Biochemist: The target is a HicA family toxin from a type II toxin-antitoxin system of Alphaproteobacteria: MDRRFEQMQRNPNADWRIEDVAAICKAFELQCEKPRSGSSHYKISHPSQHAILTVPFNRPIKPVYIRKLIEFIEAVKSAT

The starting nanobody, numbered sequentially along its chain, is: QVQLQESGGGLVQPGGSLRLSCAASGSVSSIRSAGWYRQAPGKQREPVAISWSNGSLSYAEPVKGRFTISRDNAQNKVYLQMNSLKPEDTAVYYCWLLDESTFRYSWGQGTQVTVSS

Structural biologist: All structures and binding outcomes here are predictions from modeled complexes, not measurements.

Biochemist: Does F103Q, in CDR3, make this nanobody a better binder?

Structural biologist: Yes, a far better one by prediction, and it becomes the template. The starting design has no reliable placement on the target, so there are no old contacts to compare. Gln103 only grazes the target's Lys26 and Gln31, too little to explain the gain.

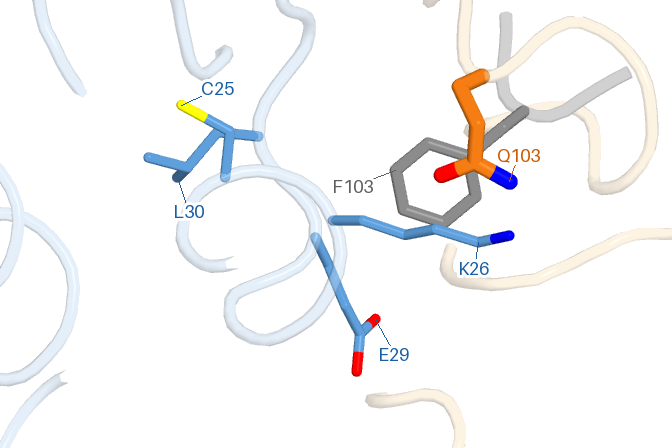
F103Q with target Lys26, Glu29 and Leu30, showing the old side chain in gray, the new in orange and the target in blue. Dashes in these pictures mark polar contacts in a single prediction; some don't hold up in repeat predictions, and the text doesn't count them.

Biochemist: Does the R104E variant, also in CDR3, hold onto the target as well as the template?

Structural biologist: No, its predicted hold is far weaker. Arg104 rests against target Gln31 and forms a salt bridge with target Glu33. Glu104 makes no lasting contact, plausibly because like charges repel. The binder's Trp96 and Tyr105 also lose their packing on target His46.

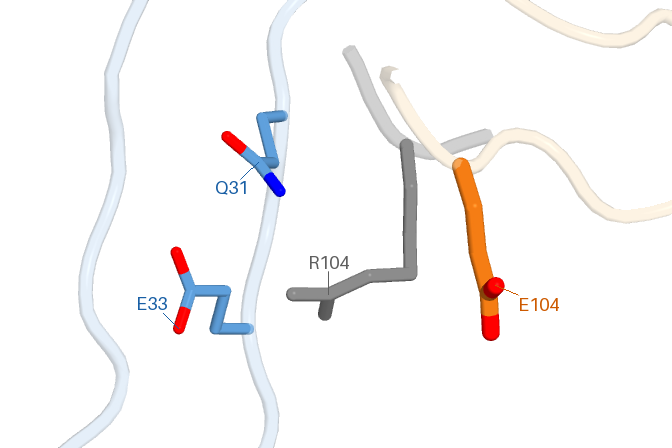
R104E with target Gln31 and Glu33.

Biochemist: Should I prioritize S58N, in CDR2?

Structural biologist: No particular reason; predicted binding is about the same, so the template keeps serine. Both small polar side chains lie against Thr80, the target's C-terminal residue.

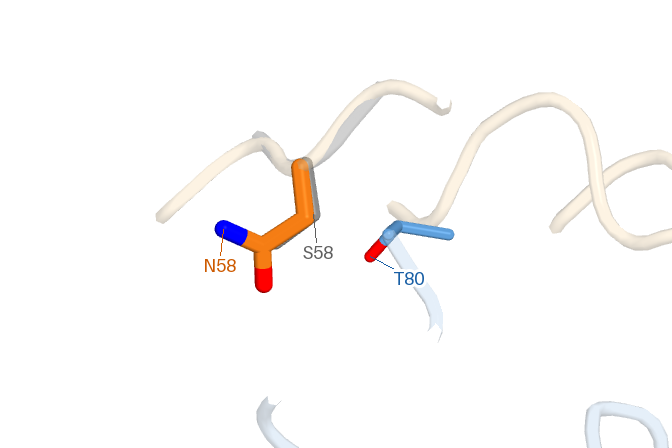
S58N with target Thr80.

Biochemist: Does S53N, in the same loop, reduce affinity?

Structural biologist: Yes, predicted affinity decreases. Ser53 hydrogen-bonds to target Glu29 through both backbone and side chain, while Asn53 keeps only the backbone bond. The short hydroxyl seems better placed for this partner than a longer amide.

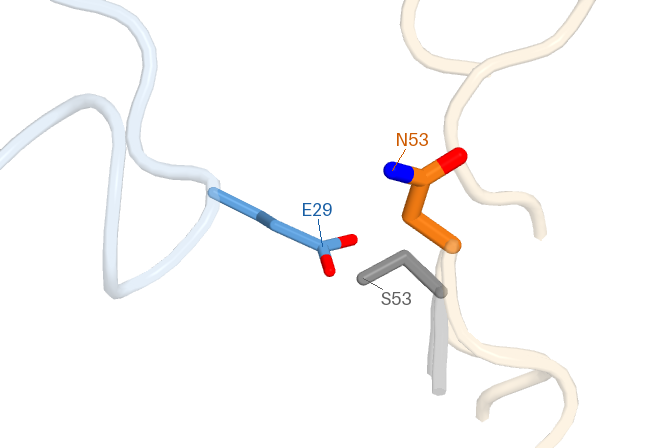
S53N with target Glu29.

Biochemist: Does R104N improve the binder?

Structural biologist: No, it is predicted to be far worse. Asn104 loses the salt bridge to target Glu33 and only brushes Gln31, while binder Tyr105 again comes off target His46. Asparagine is neutral, so repulsion cannot be the whole story here; length or positive charge probably matters.

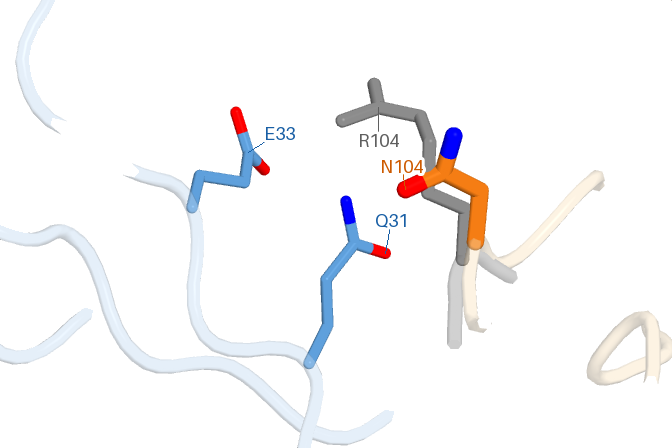
R104N with target Gln31 and Glu33.

Biochemist: With S33Y, in CDR1, does the nanobody hold on as well as before?

Structural biologist: No, far less well in the prediction. Binder Ser33 hydrogen-bonds to target Glu29, but with tyrosine the nanobody has no dependable docking position. Tyrosine has a hydroxyl too, though its ring may be too large for the space.

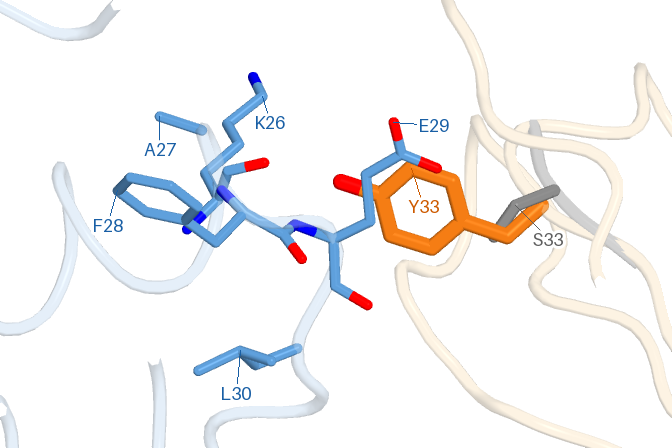
S33Y overlaid on the template's pose, with target Lys26 through Leu30.

Biochemist: Is S58Y a candidate to prioritize?

Structural biologist: No, deprioritize it; predicted binding falls sharply. Tyr58 meets target Thr80 as serine does, but contacts shift elsewhere. Binder Tyr37 picks up target Pro47 and Ser48, while three template contacts go: binder Arg45 with the target's Gln49 backbone, binder Pro47 with target Ser48, and binder Trp96 with target His46. The ring may push the nanobody out of register.

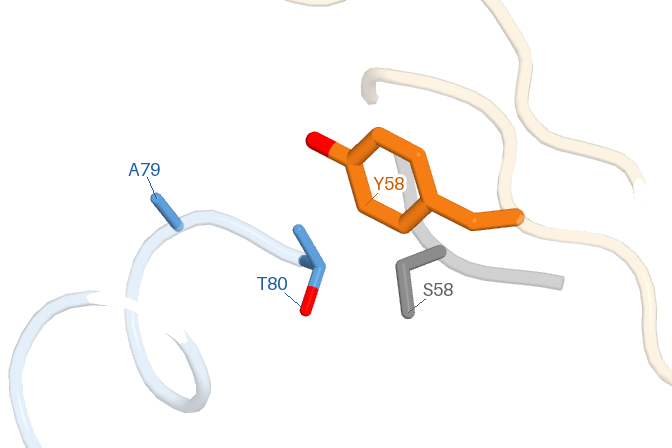
S58Y with target Ala79 and Thr80.

Biochemist: Does S58R lower affinity?

Structural biologist: Yes, computed affinity drops. Arg58 keeps the packing on target Thr80 and adds a hydrogen bond to its backbone. Binder Tyr37 and Trp52 gain contacts too, but the same three template contacts disappear. The additions apparently do not pay for the rearrangement.

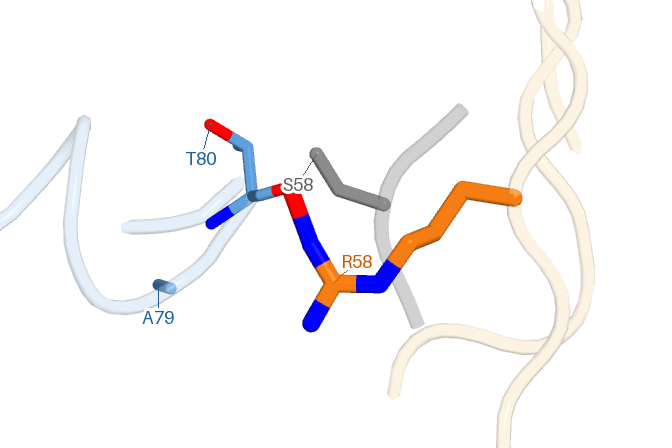
S58R with target Ala79 and Thr80.

Biochemist: Does Y59T, next door in CDR2, make a better binder?

Structural biologist: No, it is predicted to be about the same, and the template stays. Tyrosine and threonine each only skim target Thr80, so the ring seems to contribute little.

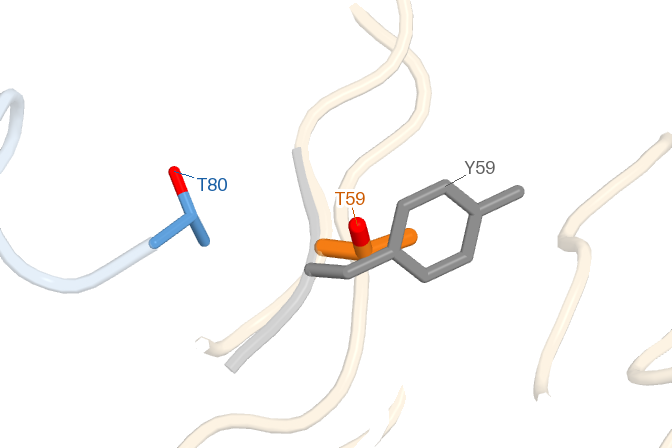
Y59T with target Thr80.

Biochemist: Does the W52F variant, also in CDR2, keep its grip?

Structural biologist: No, the modeled grip is weaker. Trp52 lies against target Glu29, whereas Phe52 sits on Thr80 instead. Binder Ser58 swaps its packing on Thr80 for a hydrogen bond to that residue's backbone, and binder Pro47 and Trp96 lose target Ser48 and His46, respectively. The larger indole may be needed to cover Glu29.

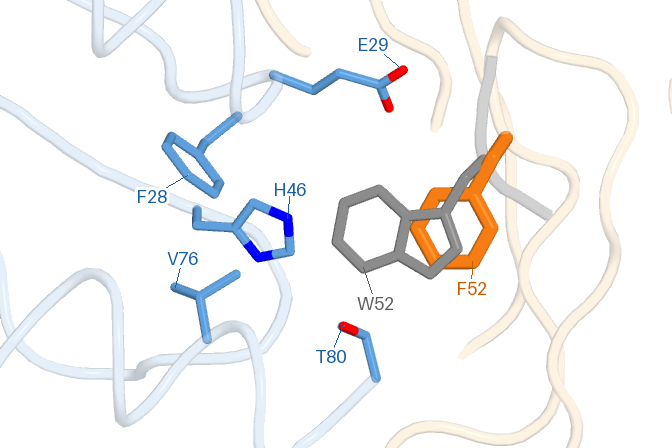
W52F with target Glu29, His46, Val76 and Thr80.

Biochemist: Should R104K be high on my list?

Structural biologist: No particular reason; expected binding is essentially unchanged, and arginine stays. Lys104 keeps the packing on target Gln31 without the Glu33 salt bridge, and binder Gln44 gains a hydrogen bond to target His50. That suggests a long, positive side chain matters more than the bridge itself, though the new bond may compensate.

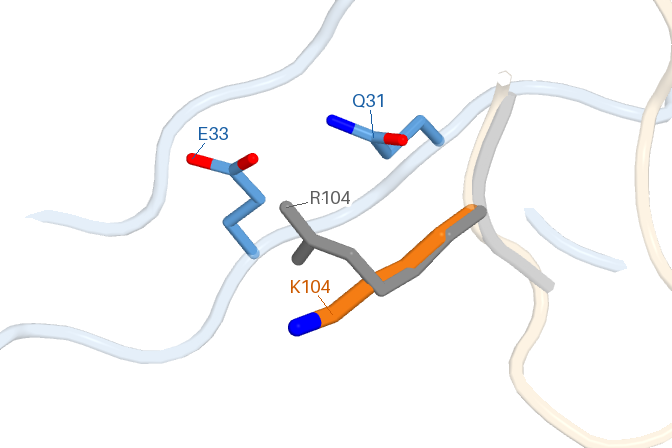
R104K with target Gln31 and Glu33.

Biochemist: Does S58H cost affinity?

Structural biologist: Yes, a great deal by prediction. Where serine simply rests on target Thr80, His58 packs against Ala79 and Thr80 and hydrogen-bonds to both backbones. Binder Trp52 also gains target His46 and Thr80. Yet binder Arg45, Pro47 and Trp96 lose the same contacts as with S58Y and S58R. Bulk here seems to unseat the wider interface.

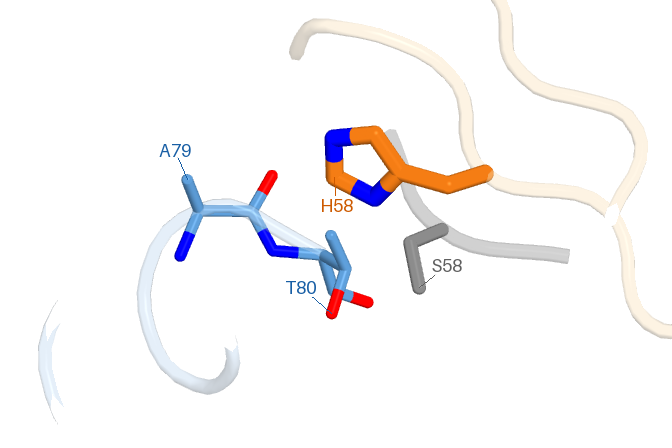
S58H with target Ala79 and Thr80.

Biochemist: Does Y105F, in CDR3, give a better binder?

Structural biologist: Yes, a far better one in the model, and F103Q+Y105F becomes the template. Both rings nestle against target Leu30, Gln31, His46 and Pro47, and the binder's backbone bond to Gln31 remains. Only the hydroxyl's hydrogen bonds to target His46 and the Glu29 backbone go. The contacts alone don't explain the gain; perhaps those bonds fail to repay the cost of stripping water from the hydroxyl.

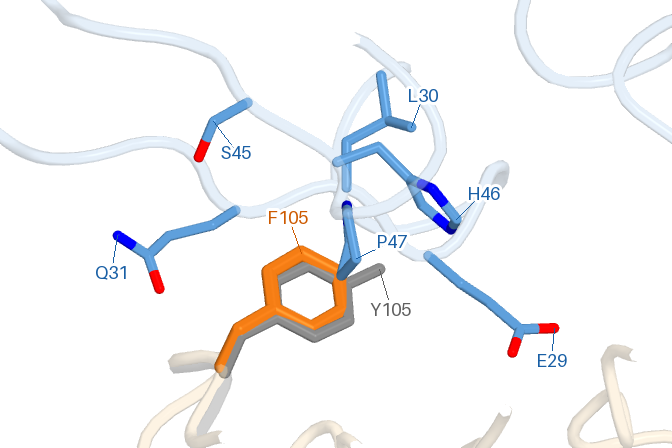
Y105F with target Glu29, Leu30, Gln31, His46 and Pro47.

Biochemist: Does the L98I variant, in the same loop, hold on as well as this template?

Structural biologist: No, it is predicted to hold far less well. Leu98 leans on target Glu29, while the isoleucine version finds no convincing binding position. The two are the same size, so branching next to the backbone may spoil the fit or the loop's shape.

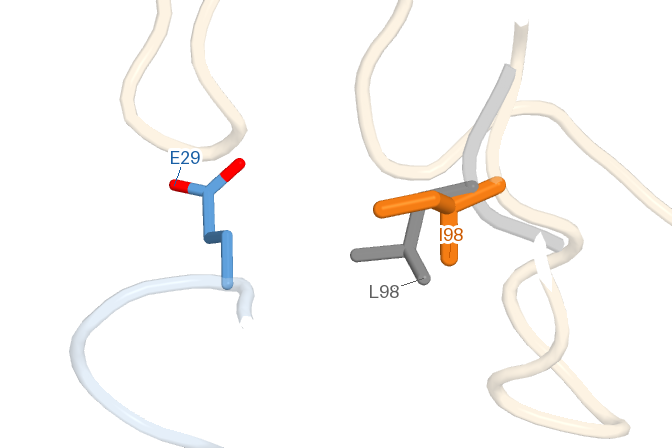
L98I overlaid on the template's pose, with target Glu29.

Biochemist: Should I prioritize S58N now that Phe105 is present?

Structural biologist: No particular reason; predicted binding is again about level. Asn58 touches target Thr80 more lightly than serine does, at no apparent cost, and the template keeps serine.

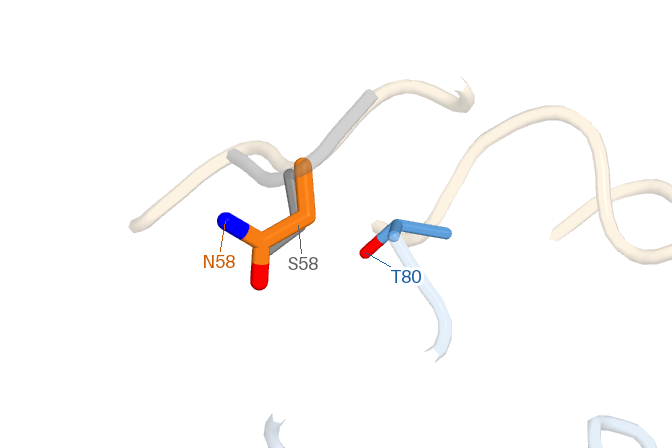
S58N with target Thr80.

Biochemist: Does L98F reduce affinity?

Structural biologist: Yes, modeled affinity decreases. Phe98 extends leucine's contact with target Glu29 to Leu30 and Gln31, so lost contacts are not the explanation. The ring may crowd a patch that binder Phe105 already occupies.

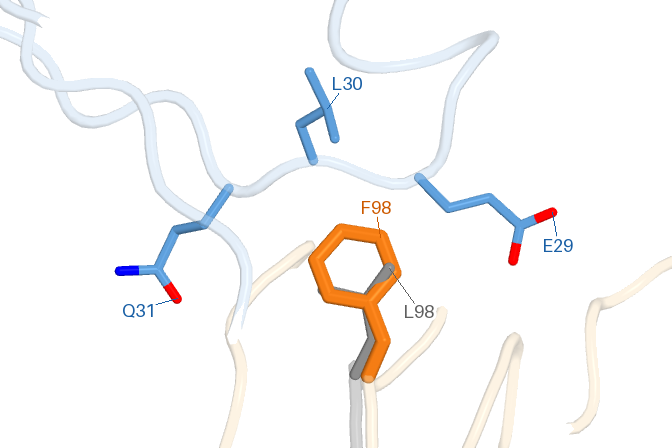
L98F with target Glu29, Leu30 and Gln31.

Biochemist: Which design comes out best overall?

Structural biologist: F103Q+Y105F, with a confidently modeled interface and far better predicted binding than the start: QVQLQESGGGLVQPGGSLRLSCAASGSVSSIRSAGWYRQAPGKQREPVAISWSNGSLSYAEPVKGRFTISRDNAQNKVYLQMNSLKPEDTAVYYCWLLDESTQRFSWGQGTQVTVSS

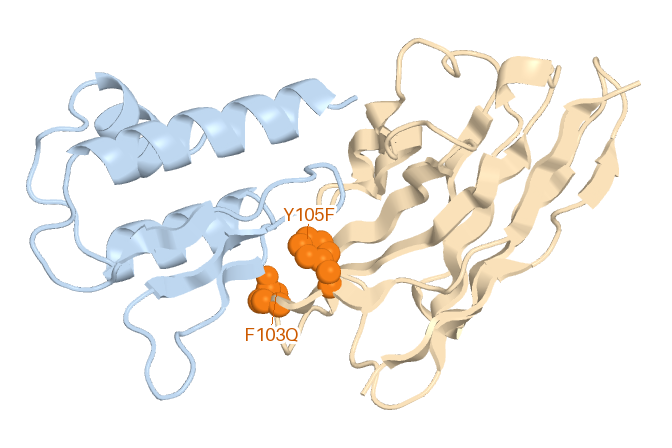
The final complex, with the target in pale blue, the binder in pale orange and the Gln103 and Phe105 side chains as orange spheres.

Biochemist: What does this target want from a binder?

Structural biologist: The predictions favor close-fitting side chains around target Glu29: small hydroxyls from binder Ser33 and Ser53, and packing from Trp52 and Leu98. Binder Arg32 also meets Glu29 and Lys26, though it is not varied.

In CDR3, they favor phenylalanine at 105 against the target's Leu30, Gln31, His46 and Pro47, arginine or lysine at 104 beside target Gln31, and glutamine over phenylalanine at 103. They also favor preserving binder Trp96 on target His46 and the framework's Gln44, Arg45 and Pro47 along the target's Ser48 to His50 loop. Binder position 58, facing target Thr80, suits serine or asparagine, while 59 tolerates threonine.

They disfavor bulk at binder positions 33 and 58, asparagine at 53, a smaller ring at 52, isoleucine or phenylalanine at 98, and an acidic or short neutral residue at 104. In these models, extra local contacts do not help when they come at the expense of the wider fit.